# How side-chain swaps change a nanobody's predicted grip on a bacterial protein

The target is a bacterial methylated-DNA-[protein]-cysteine S-methyltransferase DNA binding domain-containing protein.

Target sequence: MSFSSAVIDIVRSIPRGSVASYGQIAIMAGNPRGARGVVWILRSSSRKYDLPWHRVLRVDGCIALRSGDGREEQISLLEAEGVPAPAGRVDMLTYRWNPRKMQNS

Starting nanobody, numbered sequentially along the chain: EVQLVESGGGLVQAGGSLRLFCAASGFTFSNAILAWLRQAPGKRREWVALILPRGTTFYADSVKDRFTISRDNAKNTVSLQMNSLKPEDTAIYFCARQTPNSDYLWGQGTQVTVSS

Modelled complex:
């Protein structure tokens, strides 16, 4: 499976109300150093594949997009899903998607 | 109602192979994240393998290259092929689906016992 195909499958699978970091997705897709590749794939492919690009953030929970370049849209989309993003920062301890972790078991 | 029913467990010698099956119902299978979890005697339940709706797979380090998860969206089944089994693989194995909070709903489990 290609890195791009894996990134698309992973991003598409992030549930509503959860977020993931670029680095997390790169690790899951098999290239731990591929975070910039994830950014490029989201820029080039999100429209084509209808990806939930708004659920992908920096590891510290900060939105990478700049004001006027999608930052405000990303905040609005996250808050509509119940994910607070005050000043463009999400609480990653609460909202980061953890498909390989056994919470509440 | 959500149901996950595991089968295929049993006793097998170390180095052997076993294939587990899970029949799923009560939810939209083709969109679900499916997993196998396991719980060894006296230990916490741990994830073993995970498969995304479009076939991307992930494995715990302890089973990587020995176990293969697969799904059949037409039959609503997920399976786990287990090769090169070790005594430490002895556990109850649970078929599971992931819920929105990264939690799991799992079935009753099937026992796998690997003799040395």
């Amino acid at each position: 499976m290609s890195f791009s195909s894996a990134v698309i499958d992973i991003v598409r699978s992030i549930p509503r109300g959860s977020v993931a970091s670029y680095g997390q997705i790169a690790i899951m897709a098999g290239n731990p150093r591929g975070a910039r590749g994830v950014v490029w794939i989201l820029r080039s492919s999100s429209r084509k594949y209808d990806l939930p690009w708004h659920r992908v953030l920096r590891v510290d929970g900060c939105i990478a997009l700049r004001s006027g370049d999608g930052r405000e849209e990303q905040i609005s989309l996250l808050e509509a899903e119940g994910v607070p993003a005050p000043a463009g920062r999400v609480d990653m301890l609460t909202y980061r998607w953890n498909p390989r972790k056994m919470q509440n078991s | 109602e959500v149901q996950l029913v595991e089968s295929g467990g049993g006793l097998v010698q170390a180095g052997g192979s076993l294939r587990l099956f899970c029949a799923a119902s009560g939810f939209t299978f083709s969109n679900a994240i499916l997993a196998w979890l396991r719980q060894a005697p006296g230990k916490r339940r741990e994830w073993v393998a995970l498969i995304l709706p479009r076939g991307t797979t992930f494995y715990a380090d302890s089973v990587k290259d020995r176990f293969t998860i697969s799904r059949d969206n037409a039959k609503n089944t997920v399976s786990l092929q287990m090769n090169s089994l070790k005594p430490e693989d002895t556990a109850i194995y649970f078929c599971a689906r992931q819920t929105p909070n990264s939690d799991y709903l799992w079935g009753q489990g099937t026992q796998v016992t690997v003799s040395s």

All structures and binding effects described here are computed predictions; none has been measured in a laboratory.

## F58L with Q98E

What happens when binder Phe58, in CDR2, becomes leucine (F58L) while Gln98, in CDR3, becomes glutamate (Q98E)? Predicted binding is far weaker, and the starting design remains the incumbent. There, Phe58 packs against target Ile10, Met28 and Arg100, while Gln98 hydrogen-bonds to target Trp97 and the backbone of Pro99. The mutant yields no reliable pose, so its new contacts can't be read. Losing an aromatic ring or adding a negative charge could each plausibly hurt, but the pair leaves the blame shared.

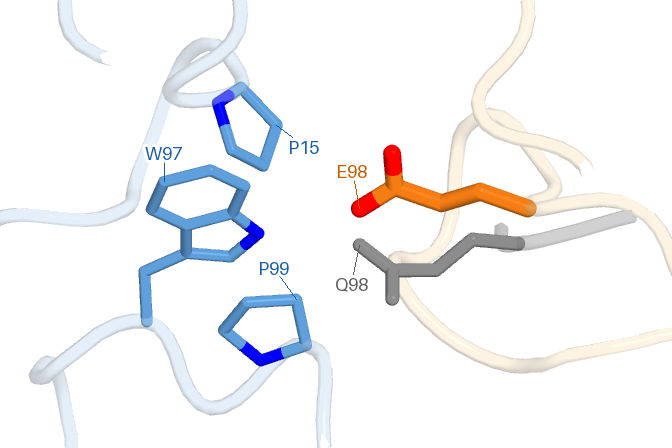
Close-up of Q98E laid onto the earlier design's pose, with the old side chain gray, the new one orange and target residues Pro15, Trp97 and Pro99 blue. Only one of the repeated predictions is pictured each time, with dashes for its possible hydrogen bonds; the text follows the consensus of the predictions, so the two can differ.

## L52T with D103E

Can CDR2 position 52 be smaller and more polar? This mutant joins L52T to D103E, a swap in CDR3 that lengthens an acidic side chain. Predicted affinity falls sharply, so the incumbent stays. Its Leu52 rests against target Asp9, Ile10 and Ser13, whereas binder Asp103 only grazes target Gln103. Again the model settles on no dependable arrangement. Threonine's smaller greasy surface is a likely part of the problem, though D103E isn't tested separately.

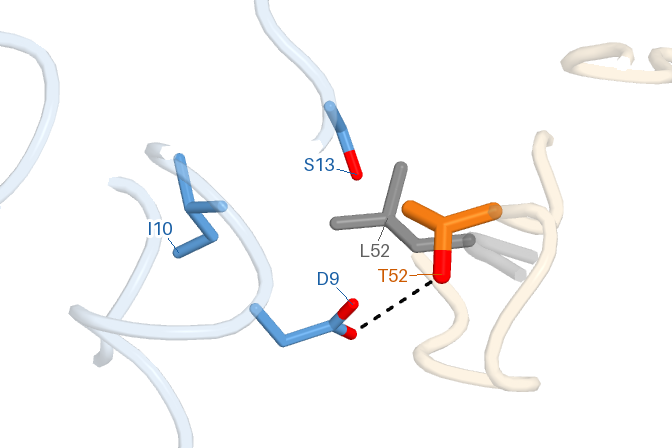
Close-up of L52T, with target residues Asp9, Ile10 and Ser13.

## P53Q with Y104F

Next, P53Q puts a longer, polar side chain in CDR2, and Y104F removes a hydroxyl in CDR3. Does either matter? Together they leave predicted affinity about level, and the incumbent is kept. Binder Pro53 makes only marginal contact with target Asp9 and Ser13; Gln53 packs on target Arg12. Tyr104 hydrogen-bonds to the backbone of target Pro99 and packs on Met102; Phe104 keeps only the packing. The new Arg12 contact may offset the lost hydrogen bond, but the pair can't prove it.

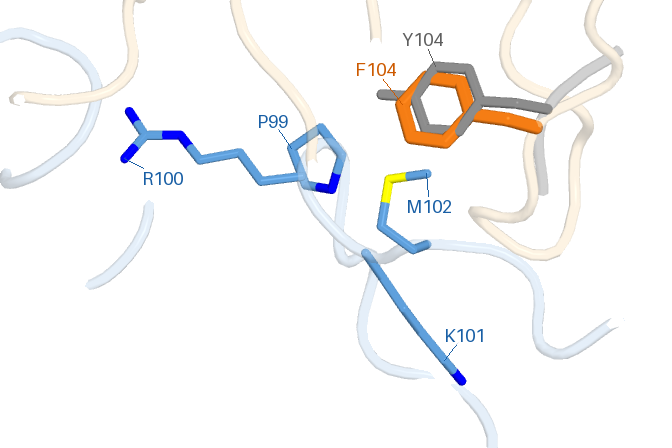
Close-up of Y104F, with target residues Pro99, Arg100, Lys101 and Met102.

## T56G with P100M

How much does the side chain of CDR2 Thr56 contribute? T56G removes it, while P100M places a longer, flexible residue in CDR3. Predicted binding is much weaker, and the incumbent holds. Its Thr56 packs on target Met1 and Asp9 and hydrogen-bonds to Asp9 through both backbone and side chain. Pro100 merely brushes target Pro15. No trustworthy pose emerges for the mutant. Glycine can't supply the side-chain hydrogen bond, a plausible cost, although P100M may contribute too.

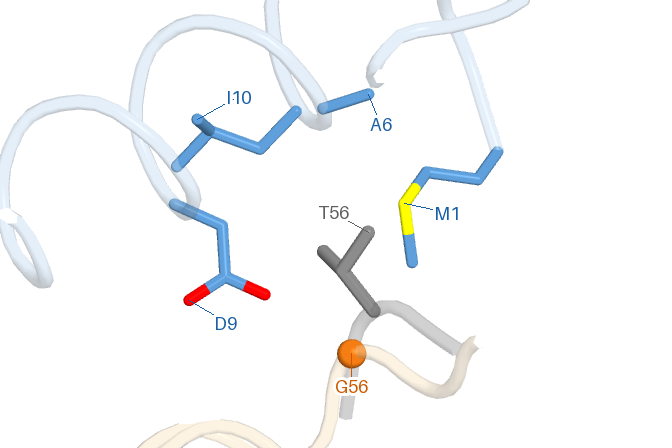
Close-up of T56G, with target residues Met1, Ala6, Asp9 and Ile10.

## I33M with F58V

Here position 58 gets a small, branched, greasy side chain through F58V, while I33M lengthens a hydrophobic residue in CDR1. Where does that leave the design? Predicted affinity barely moves, and the incumbent stays. Val58 gives up Phe58's contact with target Ile10 but still packs on Met28 and Arg100. Met33 now reaches target Pro99, where Ile33 only skims Ser13 and Trp97. Binder Thr56 gains packing on Ile10, while Gln98 loses its hydrogen bond to the Pro99 backbone. These gains and losses may roughly cancel.

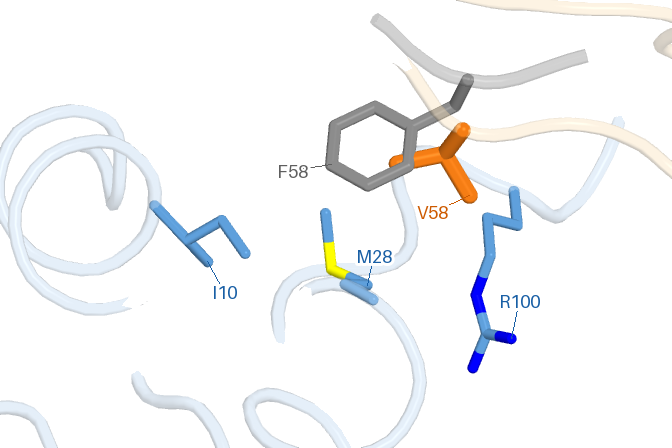
Close-up of F58V, with target residues Ile10, Met28 and Arg100.

## P53I with P100S

What if CDR2 position 53 becomes a larger hydrophobic residue, P53I, while CDR3 position 100 becomes small and polar, P100S? Predicted binding is stronger, and this mutant becomes the incumbent, carrying both swaps forward. Ile53 packs on target Arg12 and Ser13, where Pro53 has only slight contact with Asp9 and Ser13. Ser100, like Pro100, hardly meets target Pro15. Gln98 loses its hydrogen bond to the Pro99 backbone, evidently a tolerable loss here. The added Ile53 packing is the clearest candidate for the gain, but P100S isn't ruled out.

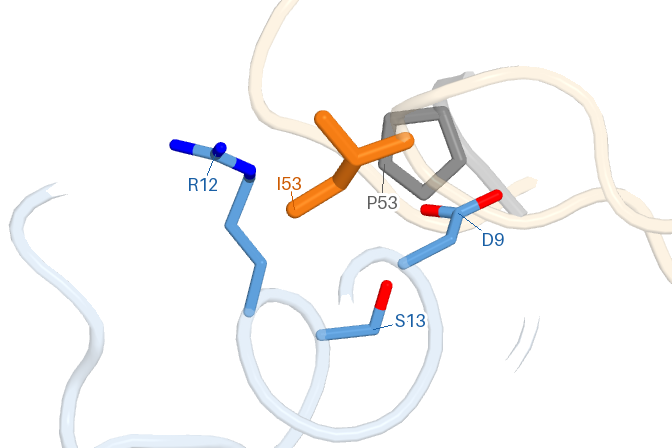
Close-up of P53I, with target residues Asp9, Arg12 and Ser13.

## T56F with N101F

Would bulky aromatics help at positions 56 and 101? T56F fills out CDR2, and N101F does the same in CDR3. Predicted affinity drops steeply, leaving the incumbent in place. Phe56 actually packs more widely, on target Met1, Ala6, Asp9 and Ile10, and keeps the backbone hydrogen bond to Asp9. What it loses is Thr56's side-chain hydrogen bond to Asp9. Phe101 slightly touches target Gly17 and Ser18, much as Asn101 lightly meets Ser18, Tyr95 and Trp97. The missing polar contact at Asp9 probably matters, but N101F clouds the reading.

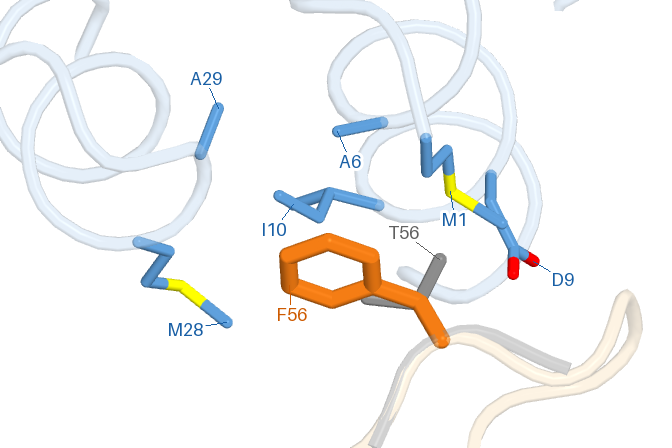
Close-up of T56F, with target residues Met1, Ala6, Asp9, Ile10, Met28 and Ala29.

## Y104W

Position 104 returns, this time alone: does Y104W, a larger aromatic in CDR3, change the picture? Predicted affinity rises, and Trp104 joins the incumbent. Tyr104's hydrogen bond to the Pro99 backbone disappears, but Trp104 packs on both target Pro99 and Met102, rather than Met102 alone. Nearby, binder Asn101 gains a backbone-to-backbone hydrogen bond with target Arg16, and Ser102 gains one to Ser18. Broader aromatic packing likely outweighs the lost polar contact.

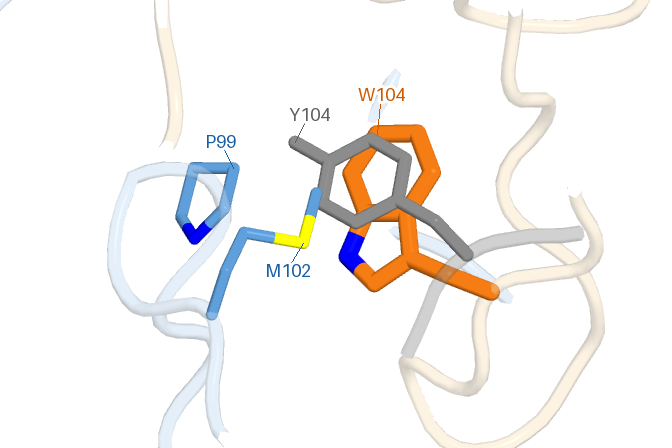
Close-up of Y104W, with target residues Pro99 and Met102.

## R54G with F58Y

Two CDR2 positions change now. R54G strips away a charged side chain, and F58Y adds a hydroxyl to an aromatic ring. How does the balance fall? Predicted binding is stronger again, and the incumbent takes on both swaps. Gly54 keeps the backbone hydrogen bond to target Asp9 but drops Arg54's packing on Asp9 and Arg12, along with its like charge near Arg12. Tyr58 still packs on Met28 and Arg100, and adds a hydrogen bond to the Met28 backbone in place of Phe58's Ile10 contact. Less repulsion and a new polar contact both fit the gain; their shares are unknown.

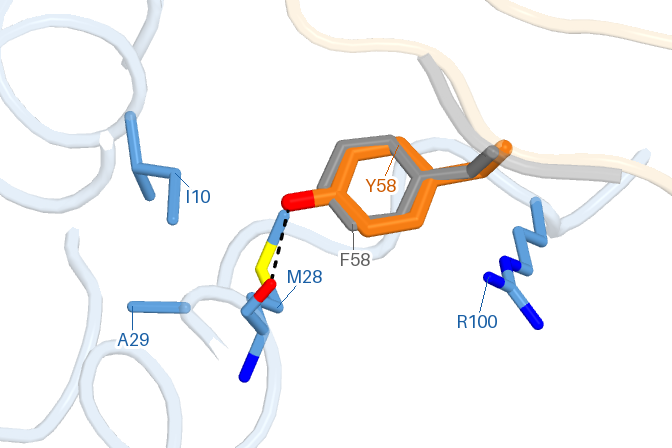
Close-up of F58Y, with target residues Ile10, Met28, Ala29 and Arg100.

## G54D

If a positive charge at position 54 can go, what about a negative one? G54D tests that by itself, and predicted affinity is far lower. The incumbent keeps Gly54, whose backbone hydrogen-bonds to target Asp9. In the mutant the whole pose differs, and Asp54 has no steady contact with the target. Repulsion between Asp54 and target Asp9 in the original arrangement is a reasonable suspect.

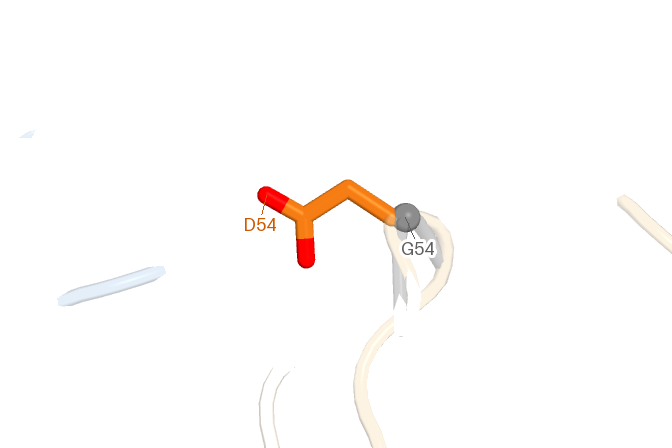
Close-up of G54D, with the old binder laid onto the new pose and no target residue near enough to be drawn.

## I33G with G54K

This mutant restores a positive charge at position 54 with G54K and removes the CDR1 side chain at position 33 with I33G. What follows? Predicted binding is weaker, though not drastically, and the incumbent stays. Lys54 retains the backbone hydrogen bond to target Asp9 and packs on Asp9 and Arg12. Gly33 loses Ile33's packing on target Ser13, while binder Leu52 gains contact with Trp97. A positive side chain beside Arg12 may be unfavorable, but the loss at position 33 could also explain the drop.

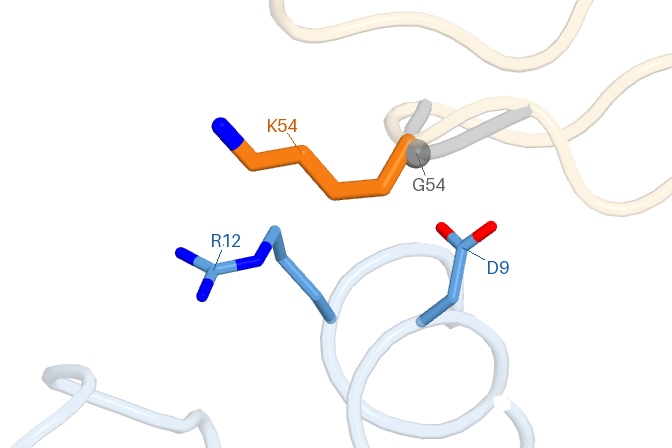
Close-up of G54K, with target residues Asp9 and Arg12.

## T56D with Y58K

Can charged residues replace the neutral pair at CDR2 positions 56 and 58? With T56D and Y58K together, predicted affinity is far lower, and the incumbent survives. Asp56 still packs on target Met1 and keeps its backbone hydrogen bond to Asp9, but loses the side-chain one and sets like charges close together. Lys58 keeps the hydrogen bond to the Met28 backbone yet loses Tyr58's packing on Met28 and Arg100. The pose shifts as well. Charge repulsion at Asp9 is a likely contributor, not an isolated cause.

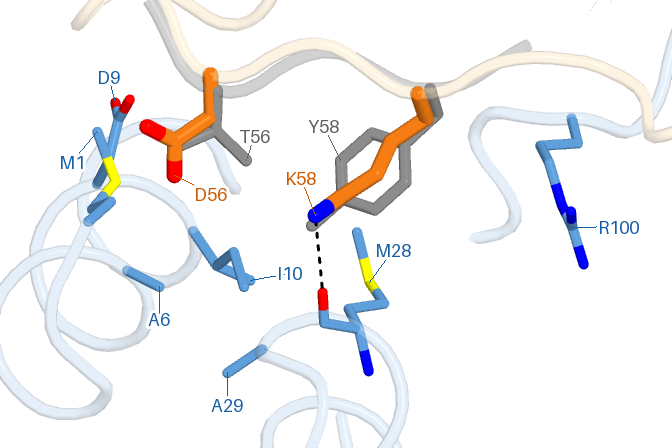
Close-up of T56D and Y58K, with target residues Met1, Ala6, Asp9, Ile10, Met28, Ala29 and Arg100.

## Y58E

Target Arg100 is positively charged, so could an acidic partner at position 58 suit it? Y58E, made alone, leaves predicted binding far weaker, and Tyr58 stays in the incumbent. Glu58 does form a salt bridge with Arg100 and packs on it. It loses the hydrogen bond to the Met28 backbone and the packing on Met28, however, and binder Thr56 no longer packs on Met1. Leu52 gains contact with Trp97. The salt bridge apparently doesn't repay the loss of Tyr58's mixed aromatic and polar contacts.

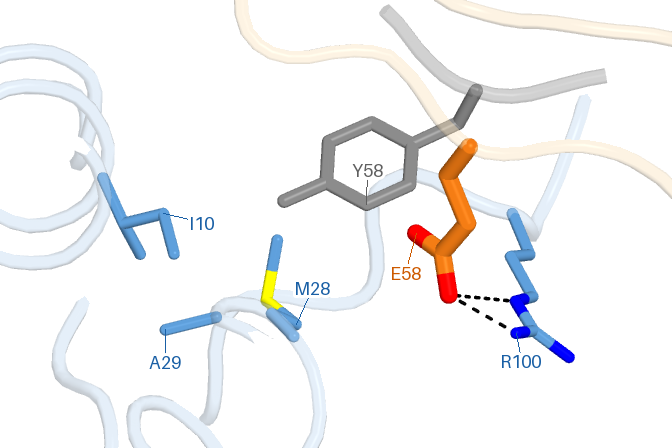
Close-up of Y58E, with target residues Ile10, Met28, Ala29 and Arg100.

## L52Y with G55R

What if CDR2 carries more bulk, with L52Y and G55R together? Predicted affinity falls heavily, and the incumbent is unchanged. Tyr52 packs on target Ile10, Ser13, Met28 and Trp97, but no longer on Asp9. Arg55 keeps Gly55's backbone hydrogen bond to Asp9. Elsewhere, binder Trp47 gains a hydrogen bond to the Arg100 backbone, and Thr56 trades Met1 for Ala6 and Ile10. Gly54 loses its backbone hydrogen bond to Asp9, and Tyr58 loses its bond to the Met28 backbone. The added bulk probably disturbs these neighbors, though which swap does so is unresolved.

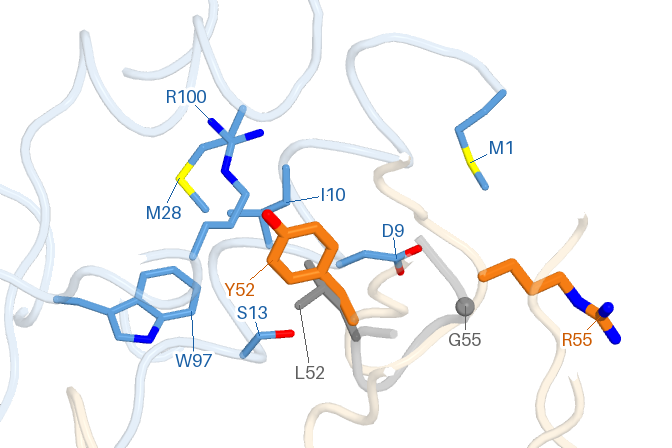
Close-up of L52Y and G55R, with target residues Met1, Asp9, Ile10, Ser13, Met28, Trp97 and Arg100.

## Y58P

Does a compact, rigid residue work at position 58? Y58P, a single swap, makes predicted binding much weaker, so Tyr58 remains. Pro58 packs only on target Met28, losing the Arg100 contact and the hydrogen bond to the Met28 backbone. Binder Ile33 also leaves Ser13, and Ile53 loses its packing on Arg12 and its backbone hydrogen bond to Ser13. Thr56 gains Ile10, while Asn101 gains a hydrogen bond to Ser18 and packing on Trp97. Those gains seem not to replace what the aromatic, polar side chain provides.

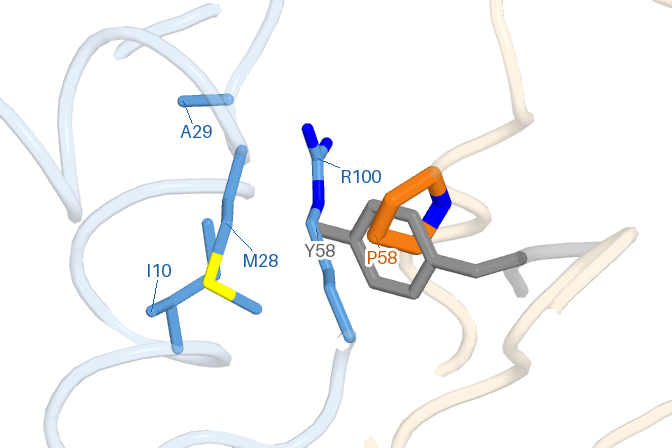
Close-up of Y58P, with target residues Ile10, Met28, Ala29 and Arg100.

## G54P with S100A

Finally, what do G54P, a rigid residue in CDR2, and S100A, a loss of polarity in CDR3, do together? Predicted affinity is far lower, and the incumbent stands. Pro54 packs on target Asp9 but loses Gly54's backbone hydrogen bond to it, and binder Leu52 no longer packs there. Ala100, like Ser100, barely meets target Pro15 and Arg16. The lost backbone bond is the likelier cost, although S100A isn't separated from it.

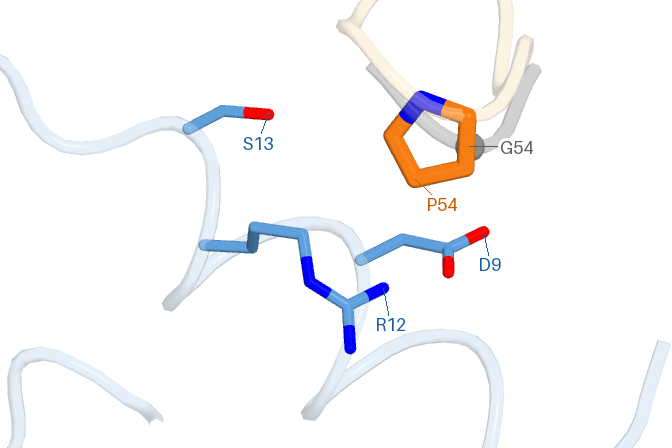
Close-up of G54P, with target residues Asp9, Arg12 and Ser13.

## The design that remains

The overall best design carries P53I, R54G, F58Y, P100S and Y104W, and its predicted affinity is far higher than the starting design's.

Final sequence: EVQLVESGGGLVQAGGSLRLFCAASGFTFSNAILAWLRQAPGKRREWVALILIGGTTYYADSVKDRFTISRDNAKNTVSLQMNSLKPEDTAIYFCARQTSNSDWLWGQGTQVTVSS

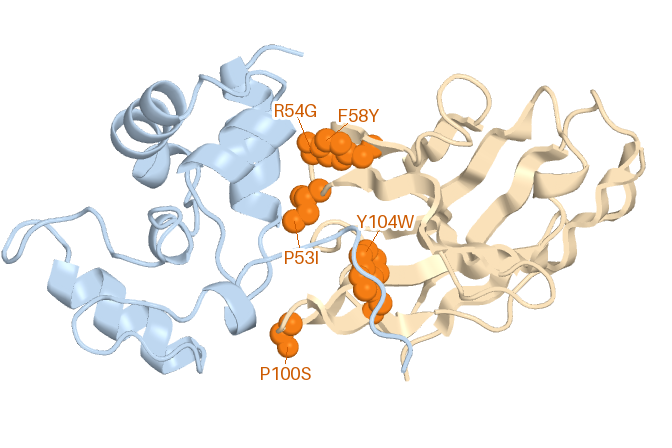
The whole final complex, with the target pale blue, the binder pale orange and the side chains that differ from the start shown as orange spheres.

## What this target wants from a binder

The predictions favor a CDR2 that fits closely around target Asp9. At position 54, glycine suits the site best among the residues tried: it keeps a backbone hydrogen bond without adding charge. Aspartate there fares badly by itself, while lysine and proline do poorly in paired mutants. Threonine at 56 offers a small side chain that hydrogen-bonds to Asp9; glycine, phenylalanine and aspartate all accompany large predicted losses, each alongside another swap.

Position 58 favors an aromatic side chain with a polar tip, able to pack on target Met28 and Arg100 and reach the Met28 backbone. Valine roughly holds level in a pair, but glutamate and proline fail alone, so a salt bridge to Arg100 is no substitute. Leucine at 52 is worth keeping, since both threonine and tyrosine come with large losses, though never tested alone. At 53, isoleucine is promising against Arg12 and Ser13.

In CDR3, tryptophan at 104 has the clearest support, improving the prediction alone by packing on the Pro99 and Met102 surface. Keeping neutral Gln98 is the cautious choice. Above all, the predictions advise against adding negative charge near Asp9, and against judging a swap by the number of contacts it gains: several mutants gain contacts and still lose predicted affinity.